# Mutating an antibody Fv against glycine cleavage system H protein

The target was glycine cleavage system H protein from Myxococcus xanthus: MADNIPGDLKYTREHEWARVQGTSVVVGVTQHAQESLGDVVYVELPKVGSTVTEGKQFGVIESTKAVSELYSPLTGKVVKVNDGLSDNPSTVNTDPYGAGWIVEIEPSDPKQVDGLMDAAAYTALLQNS

The starting Fv, numbered sequentially along each chain: VH: QVQLVQSGAEVKKPGASVKVSCKASGYDATYRDIHWVRQAPGQGLEWMGYILMSKGKTKYNEKFRGKATMTSDTSASTAYMELSSLRSDDTAVYYCARERRFEPYFAYWGQGTTVTVSS VL: DIVMTQSPSTLSASVGDRVTITCKASQDIGNELAWYQQKPGKAPKLLISDASSLQSGVPSRFSGSGSGTEFTLTISSLQPDDFATYFCQQYDSLPLTFGQGTKLEIK

Co-folded model of the target and the binder:
Amino acid sequence: MADNIPGDLKYTREHEWARVQGTSVVVGVTQHAQESLGDVVYVELPKVGSTVTEGKQFGVIESTKAVSELYSPLTGKVVKVNDGLSDNPSTVNTDPYGAGWIVEIEPSDPKQVDGLMDAAAYTALLQNS
Amino acid sequence: QVQLVQSGAEVKKPGASVKVSCKASGYDATYRDIHWVRQAPGQGLEWMGYILMSKGKTKYNEKFRGKATMTSDTSASTAYMELSSLRSDDTAVYYCARERRFEPYFAYWGQGTTVTVSS
Amino acid sequence: DIVMTQSPSTLSASVGDRVTITCKASQDIGNELAWYQQKPGKAPKLLISDASSLQSGVPSRFSGSGSGTEFTLTISSLQPDDFATYFCQQYDSLPLTFGQGTKLEIK
């Protein structure tokens, strides 16, 4: 089984990924998360300008069979949201690491990224869960 | 460690209503969904629906729409299920249950609340 | 709704026996099936997810197999603690549905 776990991303135990882009961080759910959820039909996005807190809910993701909170990997300010998910939430399933991104966060402290899991650690998490 | 503790047994007459509670404890309990499952005497398990605790968003099995109303009190980490217009065939044990993340099978169960409807 | 049908409804067996319980889905559910054990007066206990993934703390004598529409739960050598009712549950689509149960009784 080929688990698509890009080597250049950071990850959480809650199956979110983070990509550093300059002073901000783009966040989405992993290939594992979208497979577990099944067909995504709705994503509740936070408001741009709002504050998110590490380990706390920033949104909701709903599939045909489940509903779950989305947890922030970092504390910071929402600077951008993927508005395309309102019309086409299934993009989370088809391109979770690309067009299926969810929010972009400007971290309150950029060092927070150093506390996230790398691809090897996340791979180990999936093999042990 | 997540724990689900339910309110005690209830005896009701036909036509009455009952409200069952399910208190979640453990880390971050207010941000997870709670499912309700019933089991009539000597019978199997029936999924009734879920509520997303933090937002109050609900999804019902259509069989129970209009019979069951699910609500939550985030500040008390408690989910509620109210059954209206009780009939004798609503006699059952009602469980709350909680899934693992993204996967709707139930690793955590409350102890169950017996509701008896008799005339 | 996806109908889950278990067989047999009741099974009598002795300590040390190998037992197999079958669960059939009315449509293809992939591997999205869980198995539960329930003892009288207690809530169900999760044994297996994803048709075959054994939960932590569940004895290795329990195993699950199958995909699509047919699934089995096997207990390789029955122990006294295993006498209970067993349920399968699909989670491929809403509403979530359970099999009617298999009561495993001591012979």
């Amino acid at each position: 089984m080929a688990d698509n776990i890009p080597g250049d991303l950071k990850y959480t135990r809650e199956h979110e990924w983070a990509r550093v882009q300059g002073t901000s961080v783009v966040v989405g759910v992993t290939q594992h998360a979208q497979e577990s959820l099944g067909d995504v039909v709705y994503v509740e996005l936070p408001k741009v300008g709002s504050t998110v807190t590490e380990g706390k809910q920033f949104g909701v993701i709903e599939s045909t069979k489940a509903v779950s909170e989305l947890y922030s990997p970092l504390t910071g300010k929402v600077v951008k949201v993927n508005d395309g998910l309102s019309d086409n939430p299934s993009t989370v399933n088809t391109d979770p690491y690309g067009a299926g991104w969810i929010v972009e966060i400007e971290p309150s402290d950029p060092k927070q990224v150093d506390g996230l899991m790398d691809a090897a650690a996340y791979t180990a998490l999936l093999q042990n869960s | 460690q997540v724990q689900l503790v339910q309110s005690g047994a209830e005896v009701k007459k036909p036509g009455a209503s009952v409200k069952v509670s399910c208190k979640a404890s453990g880390y971050d309990a207010t941000y997870r969904d709670i499912h309700w499952v019933r089991q009539a005497p000597g019978q199997g398990l029936e999924w009734m629906g879920y509520i997303l605790m933090s937002k109050g968003k609900t999804k019902y099995n259509e069989k129970f729409r209009g019979k069951a109303t699910m609500t939550s009190d985030t500040s008390a980490s408690t989910a509620y299920m109210e059954l209206s217009s009780l009939r004798s065939d609503d006699t059952a044990v009602y469980y709350c249950a909680r899934e693992r993340r993204f996967e709707p099978y139930f690793a955590y169960w409350g102890q169950g609340t017996t509701v008896t409807v008799s005339s | 709704d996806i109908v889950m049908t278990q067989s047999p409804s009741t099974l009598s067996a002795s300590v040390g026996d190998r037992v197999t319980i079958t669960c059939k889905a009315s449509q293809d559910i992939g591997n999205e099936l869980a198995w539960y054990q329930q003892k009288p007066g207690k809530a169900p206990k999760l044994l297996i997810s994803d048709a075959s993934s054994l939960q932590s703390g569940v004895p290795s004598r329990f195993s699950g197999s199958g995909s699509g529409t047919e699934f089995t739960l096997t207990i390789s050598s029955l122990q006294p603690d295993d006498f209970a009712t067993y349920f399968c549950q699909q989670y491929d689509s809403l509403p979530l549905t359970f099999g009617q149960g298999t009561k495993l009784e001591i012979k």

Every structure and effect described here was predicted by computation rather than measured.

## Round 1: heavy-chain Tyr31Arg

The predicted interaction of the heavy-chain Tyr31Arg variant gained strength over the starting design. In CDR-H1, the tyrosine had hydrogen-bonded through its backbone to target Tyr71. Arginine lay against that ring, bonded to the backbone of target Gly55 and formed a salt bridge with target Glu14. A long, positive side chain apparently suited this acidic spot, and the variant became the running best.

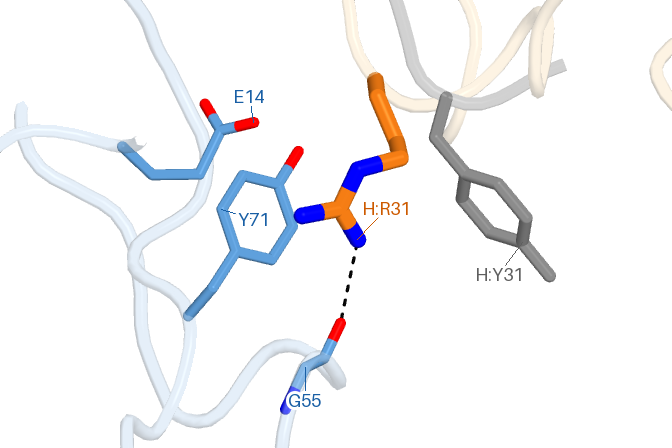
Heavy-chain Tyr31Arg, with the old side chain in gray, the new one in orange and target Glu14, Gly55 and Tyr71 in blue. The close-ups each come from a single predicted structure, whose polar contacts are dashed; only those that persist from model to model count as bonds in the text.

## Round 2: heavy-chain Arg31Tyr and Arg101Ser

For heavy-chain Arg31Tyr with Arg101Ser, the computed verdict was strongly detrimental. Arg101, in CDR-H3, had formed salt bridges with target Glu14 and Glu16 and hydrogen bonds to Ser68 and the nearby backbone. The variant could not be placed reliably on the target, perhaps because two partners of Glu14 disappeared together.

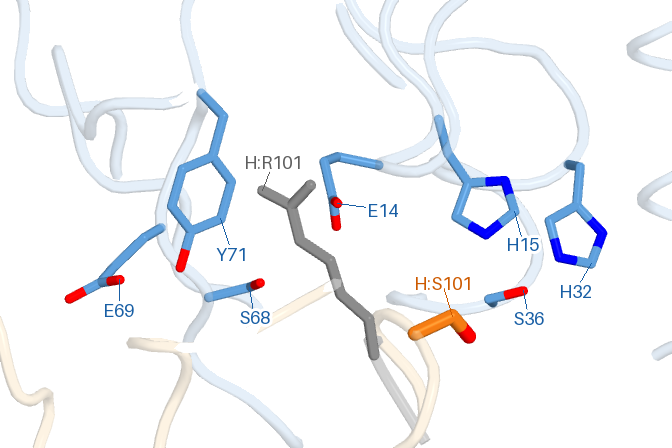
Heavy-chain Arg101Ser near target Glu14, Ser68, Glu69 and Tyr71.

## Round 3: heavy-chain Arg100His and Arg101His

With heavy-chain Arg100His and Arg101His applied, predicted binding went down. Position 100 lost its hydrogen bond to target Ser129, and His101 retained only a bond to the backbone of target Glu14. Histidine, shorter and mostly neutral, seemingly could not replace the salt bridges in this setting.

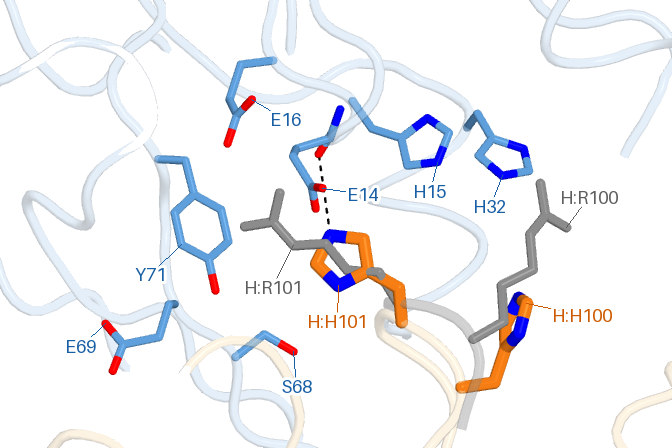
Heavy-chain Arg100His and Arg101His with target Glu14, Glu16 and Tyr71.

## Round 4: heavy-chain Tyr50Phe, Arg100Tyr and Arg101Phe

With heavy-chain Tyr50Phe, Arg100Tyr and Arg101Phe, the modelled interaction lost much strength against the running best. Tyr50 had rested on target Ala66 and Val67, while both arginines had made polar contacts. No dependable binding geometry emerged; the lost charge was a plausible cause, though no mutation was isolated.

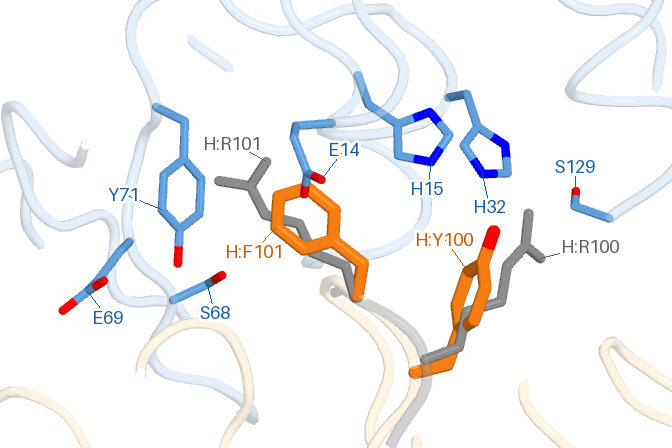
Heavy-chain Arg100Tyr and Arg101Phe with target Glu14, Tyr71 and Ser129.

## Round 5: heavy-chain Arg101His

Heavy-chain Arg101His alone was predicted to be highly detrimental. The variant's position on the target was uncertain, suggesting that this design relied on the arginine's network around target Glu14 and Glu16. The contacts did not explain why the double histidine of round 3 had suffered less.

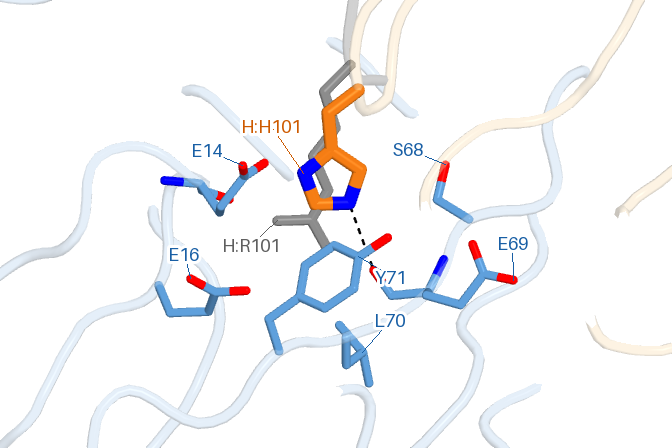
Heavy-chain Arg101His beside target Glu14, Glu16, Ser68 and Glu69.

## Round 6: heavy-chain Arg32Gly and Pro104Ser

When heavy-chain Arg32Gly and Pro104Ser were introduced, expected binding rose sharply. Position 32 exchanged a salt bridge with target Glu14 for a hydrogen bond from its own backbone to target Glu69. Ser104 grazed target Lys65 and Ala66, whereas proline had made no lasting contact. Both mutations allow more backbone freedom and may have let the loops settle, but their shares could not be separated. Both were carried forward.

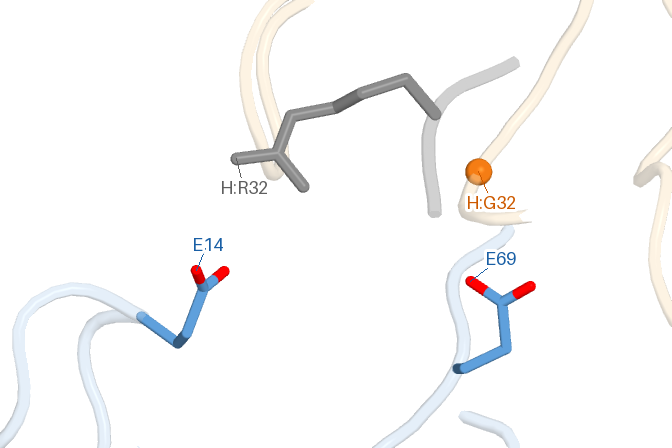
Heavy-chain Arg32Gly with target Glu14 and Glu69.

## Round 7: light-chain Leu94Trp

The light-chain Leu94Trp variant's predicted interaction was far weaker than that of the running best. Leucine, in CDR-L3, had leaned on target Lys65. Tryptophan spread across target Thr64, Lys65 and Ala66 and bonded to the loop's backbone, but light-chain Tyr91 lost its backbone hydrogen bond to Lys65. Despite the added contacts, the bulky ring may have disturbed the fit around that lysine.

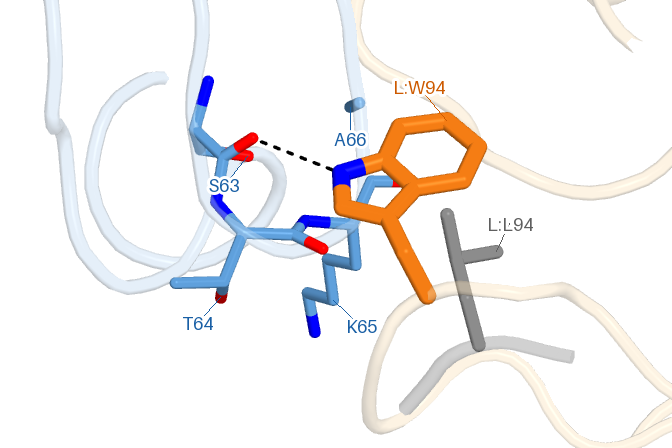
Light-chain Leu94Trp against target Ser63, Thr64, Lys65 and Ala66.

## Round 8: heavy-chain Arg100His and Arg101His, light-chain Leu96Phe

For heavy-chain Arg100His and Arg101His with light-chain Leu96Phe, the computed verdict was beneficial. Position 100 had no stable contact before or after. His101 gave up the salt bridges but hydrogen-bonded to target Glu14 and the Glu69 backbone, and stayed against Tyr71. Phe96 reached target Lys65, which leucine had not, and heavy-chain Phe102 gained contact with target Val29 and Ile61.

The same histidines had fared worse in round 3, so the difference presumably lay in Phe96, the round 6 mutations, or both. All three mutations joined the running best.

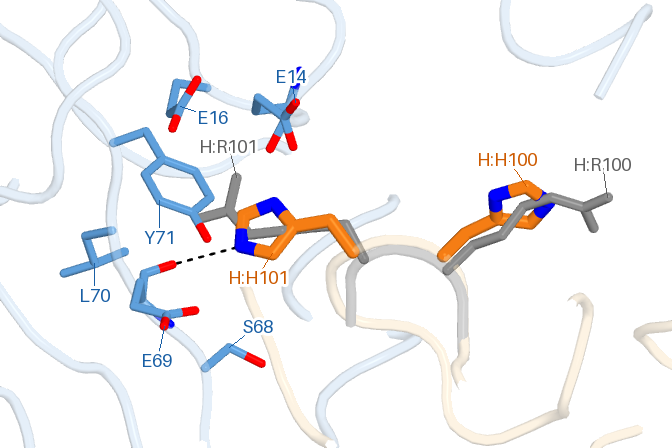
Heavy-chain Arg100His and Arg101His with target Glu14, Glu69 and Tyr71.

## Round 9: heavy-chain Arg31Tyr

With heavy-chain Arg31Tyr applied, predicted binding fell. Tyrosine lay against target Lys56, Gln57, Glu69 and Tyr71 but lacked the Glu14 salt bridge and the Gly55 hydrogen bond. As in round 1, arginine's polar contacts appeared more valuable, and it was retained.

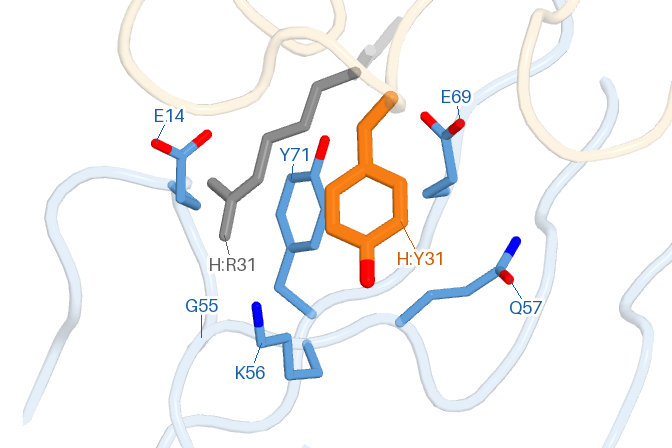
Heavy-chain Arg31Tyr among target Glu14, Gly55, Gln57 and Tyr71.

## Round 10: heavy-chain Lys57Ile

The modelled interaction of the heavy-chain Lys57Ile variant roughly kept the strength of the running best. This CDR-H2 position traded a salt bridge with target Glu62 for nonpolar contact with target Val67, and the two probably offset each other. Lysine stayed.

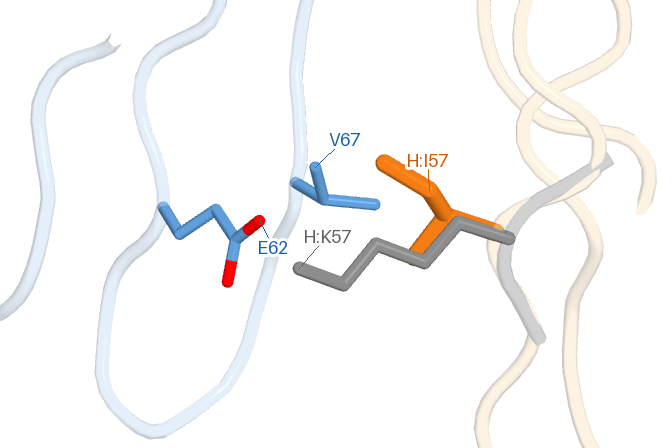
Heavy-chain Lys57Ile with target Glu62 and Val67.

## Round 11: heavy-chain Thr30Gly

Heavy-chain Thr30Gly was predicted to be inconsequential. Threonine had only brushed target Glu69, so there was apparently little to lose. Glycine made no persistent contact, although heavy-chain Arg31 gained a hydrogen bond to target Tyr71. The mutation was not kept.

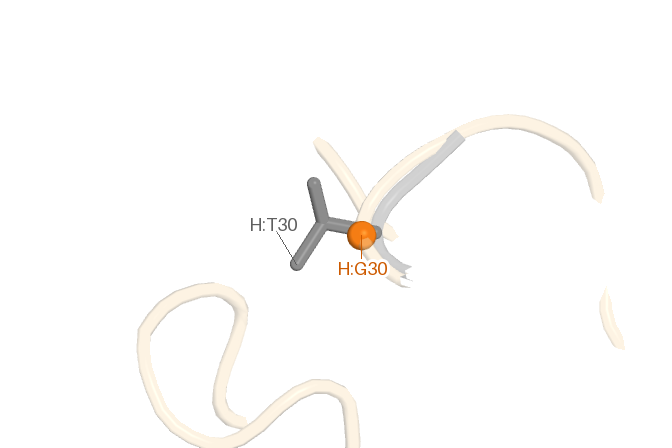
Heavy-chain Thr30Gly, with no target residue near enough to draw.

## Round 12: heavy-chain Asp33Thr, light-chain Ser93Ala

With heavy-chain Asp33Thr and light-chain Ser93Ala, expected binding stayed about flat. Either residue at position 33 merely skimmed target Val67, and neither at position 93 engaged the target, consistent with minor roles. The running best was unchanged.

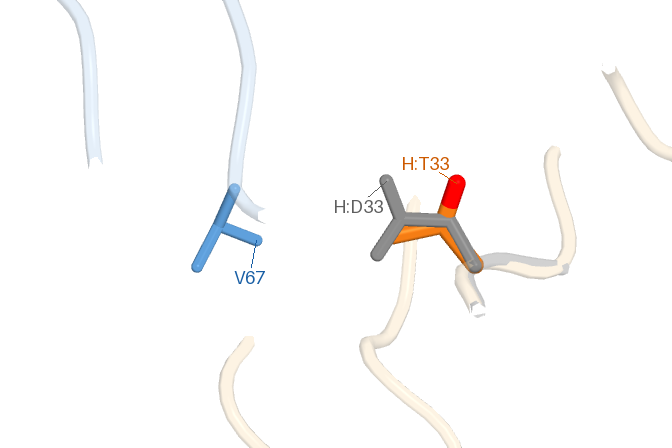
Heavy-chain Asp33Thr beside target Val67.

## Round 13: heavy-chain Gly32Asn and Leu52Ile

With heavy-chain Gly32Asn and Leu52Ile, the predicted interaction lost a great deal of strength. Both positions loosened their hold on target Glu69: Asn32 lacked glycine's backbone hydrogen bond, and Ile52 kept only leucine's contact with target Val67. The added side chain, the altered branching, or both may have spoiled a close fit against this strand.

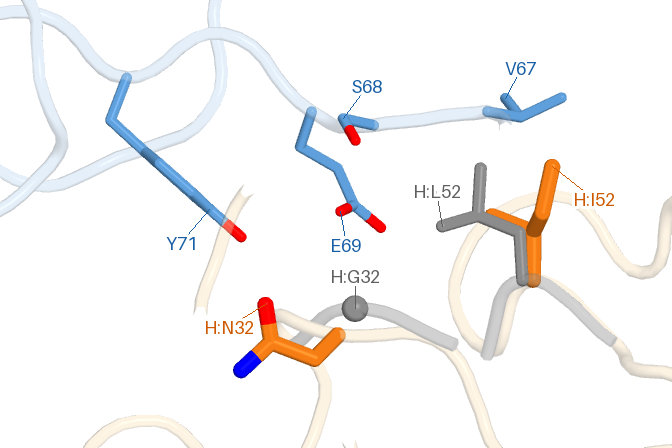
Heavy-chain Gly32Asn and Leu52Ile along target Val67, Ser68, Glu69 and Tyr71.

## Round 14: heavy-chain Arg31Tyr, Phe102Leu and Ser104Asp

The computed verdict on heavy-chain Arg31Tyr, Phe102Leu and Ser104Asp was severely detrimental. Leu102 still met target His15, Ala33 and Leu37 but no longer reached Val29, Ile61 or Ser68. Tyr31 lacked the salt bridge to target Glu14. Asp104 paired with target Lys65, while light-chain Phe96 lost contact with it. An underfilled pocket was therefore only one of several possible causes.

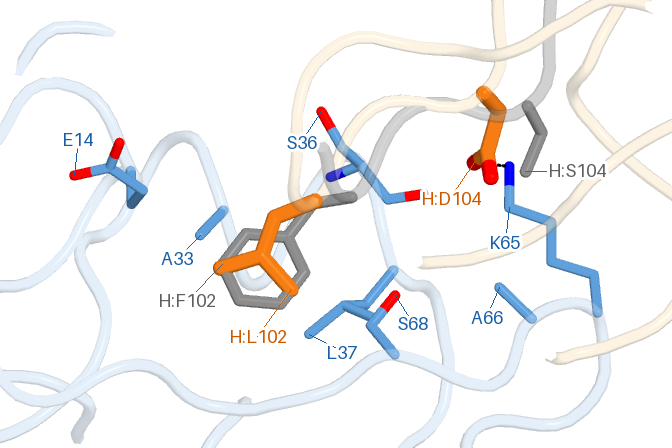
Heavy-chain Phe102Leu and Ser104Asp with target Ala33, Leu37 and Lys65.

## Round 15: heavy-chain Arg31Trp and Phe102His, light-chain Phe96Gln

When heavy-chain Arg31Trp and Phe102His were combined with light-chain Phe96Gln, predicted binding dropped steeply. Trp31 offered packing but no salt bridge. The more polar His102 bonded to the backbone of target Glu14 but left Val29, Leu37 and Ile61, and Gln96 let go of target Lys65. Any of these losses could have contributed.

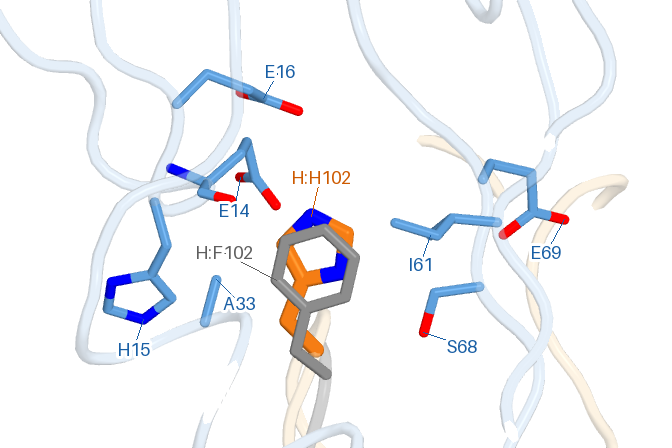
Heavy-chain Phe102His among target Glu14, His15, Ala33 and Ile61.

## Round 16: heavy-chain Arg31Tyr and Tyr50Phe, light-chain Leu94Ile

With heavy-chain Arg31Tyr and Tyr50Phe and light-chain Leu94Ile, the modelled interaction held about the strength of the running best. Phe50 preserved the contacts with target Ala66 and Val67, as Ile94 did with target Lys65. Tyr31 again lacked the salt bridge to target Glu14, and the contacts left it unclear why the penalty of round 9 did not recur. None was adopted.

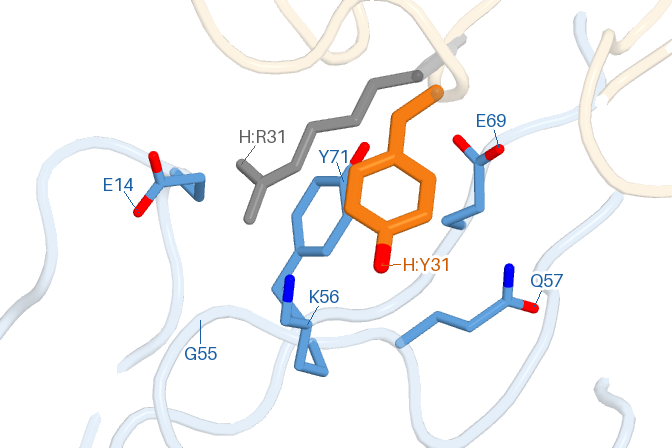
Heavy-chain Arg31Tyr with target Glu14, Lys56, Glu69 and Tyr71.

## The resulting design

The best design overall came from round 8 and was predicted to bind far better than the start, with a confidently modelled interface. It carried heavy-chain Tyr31Arg, Arg32Gly, Arg100His, Arg101His and Pro104Ser, and light-chain Leu96Phe.

Its sequence: VH: QVQLVQSGAEVKKPGASVKVSCKASGYDATRGDIHWVRQAPGQGLEWMGYILMSKGKTKYNEKFRGKATMTSDTSASTAYMELSSLRSDDTAVYYCAREHHFESYFAYWGQGTTVTVSS VL: DIVMTQSPSTLSASVGDRVTITCKASQDIGNELAWYQQKPGKAPKLLISDASSLQSGVPSRFSGSGSGTEFTLTISSLQPDDFATYFCQQYDSLPFTFGQGTKLEIK

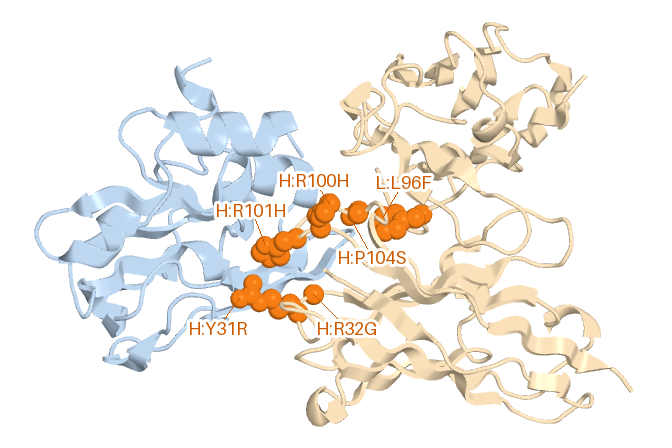
The whole final complex, with the target pale blue, the binder pale orange and side chains that differ from the start as orange spheres.

## What the target wanted from a binder

Around target Glu14 and Tyr71, the predictions favored hydrogen-bond donors that could also lie against a ring. At heavy-chain 31, arginine beat tyrosine whenever it was the only difference. Heavy-chain 101 favored arginine at first, and histidine served only alongside other loop mutations.

Along the target strand bearing Val67 and Glu69, they favored heavy-chain Gly32, introduced with Ser104, together with Leu52 and an aromatic ring at position 50. The hydrophobic patch of target Val29, Ala33, Leu37 and Ile61 was best filled by heavy-chain Phe102. Target Lys65 was held by a salt bridge from light-chain Glu32, the backbone of light-chain Tyr91, and nonpolar contact from light-chain Phe96 and a medium-sized aliphatic residue at 94. Heavy-chain 30, 33 and 57 and light-chain 93 tolerated the substitutions tried.

The predictions disfavored tryptophan at light-chain 94. They also disfavored combinations that put serine or phenylalanine at heavy-chain 101, a smaller or more polar residue at 102, or asparagine at 32 with isoleucine at 52, although none of those mutations was tested alone.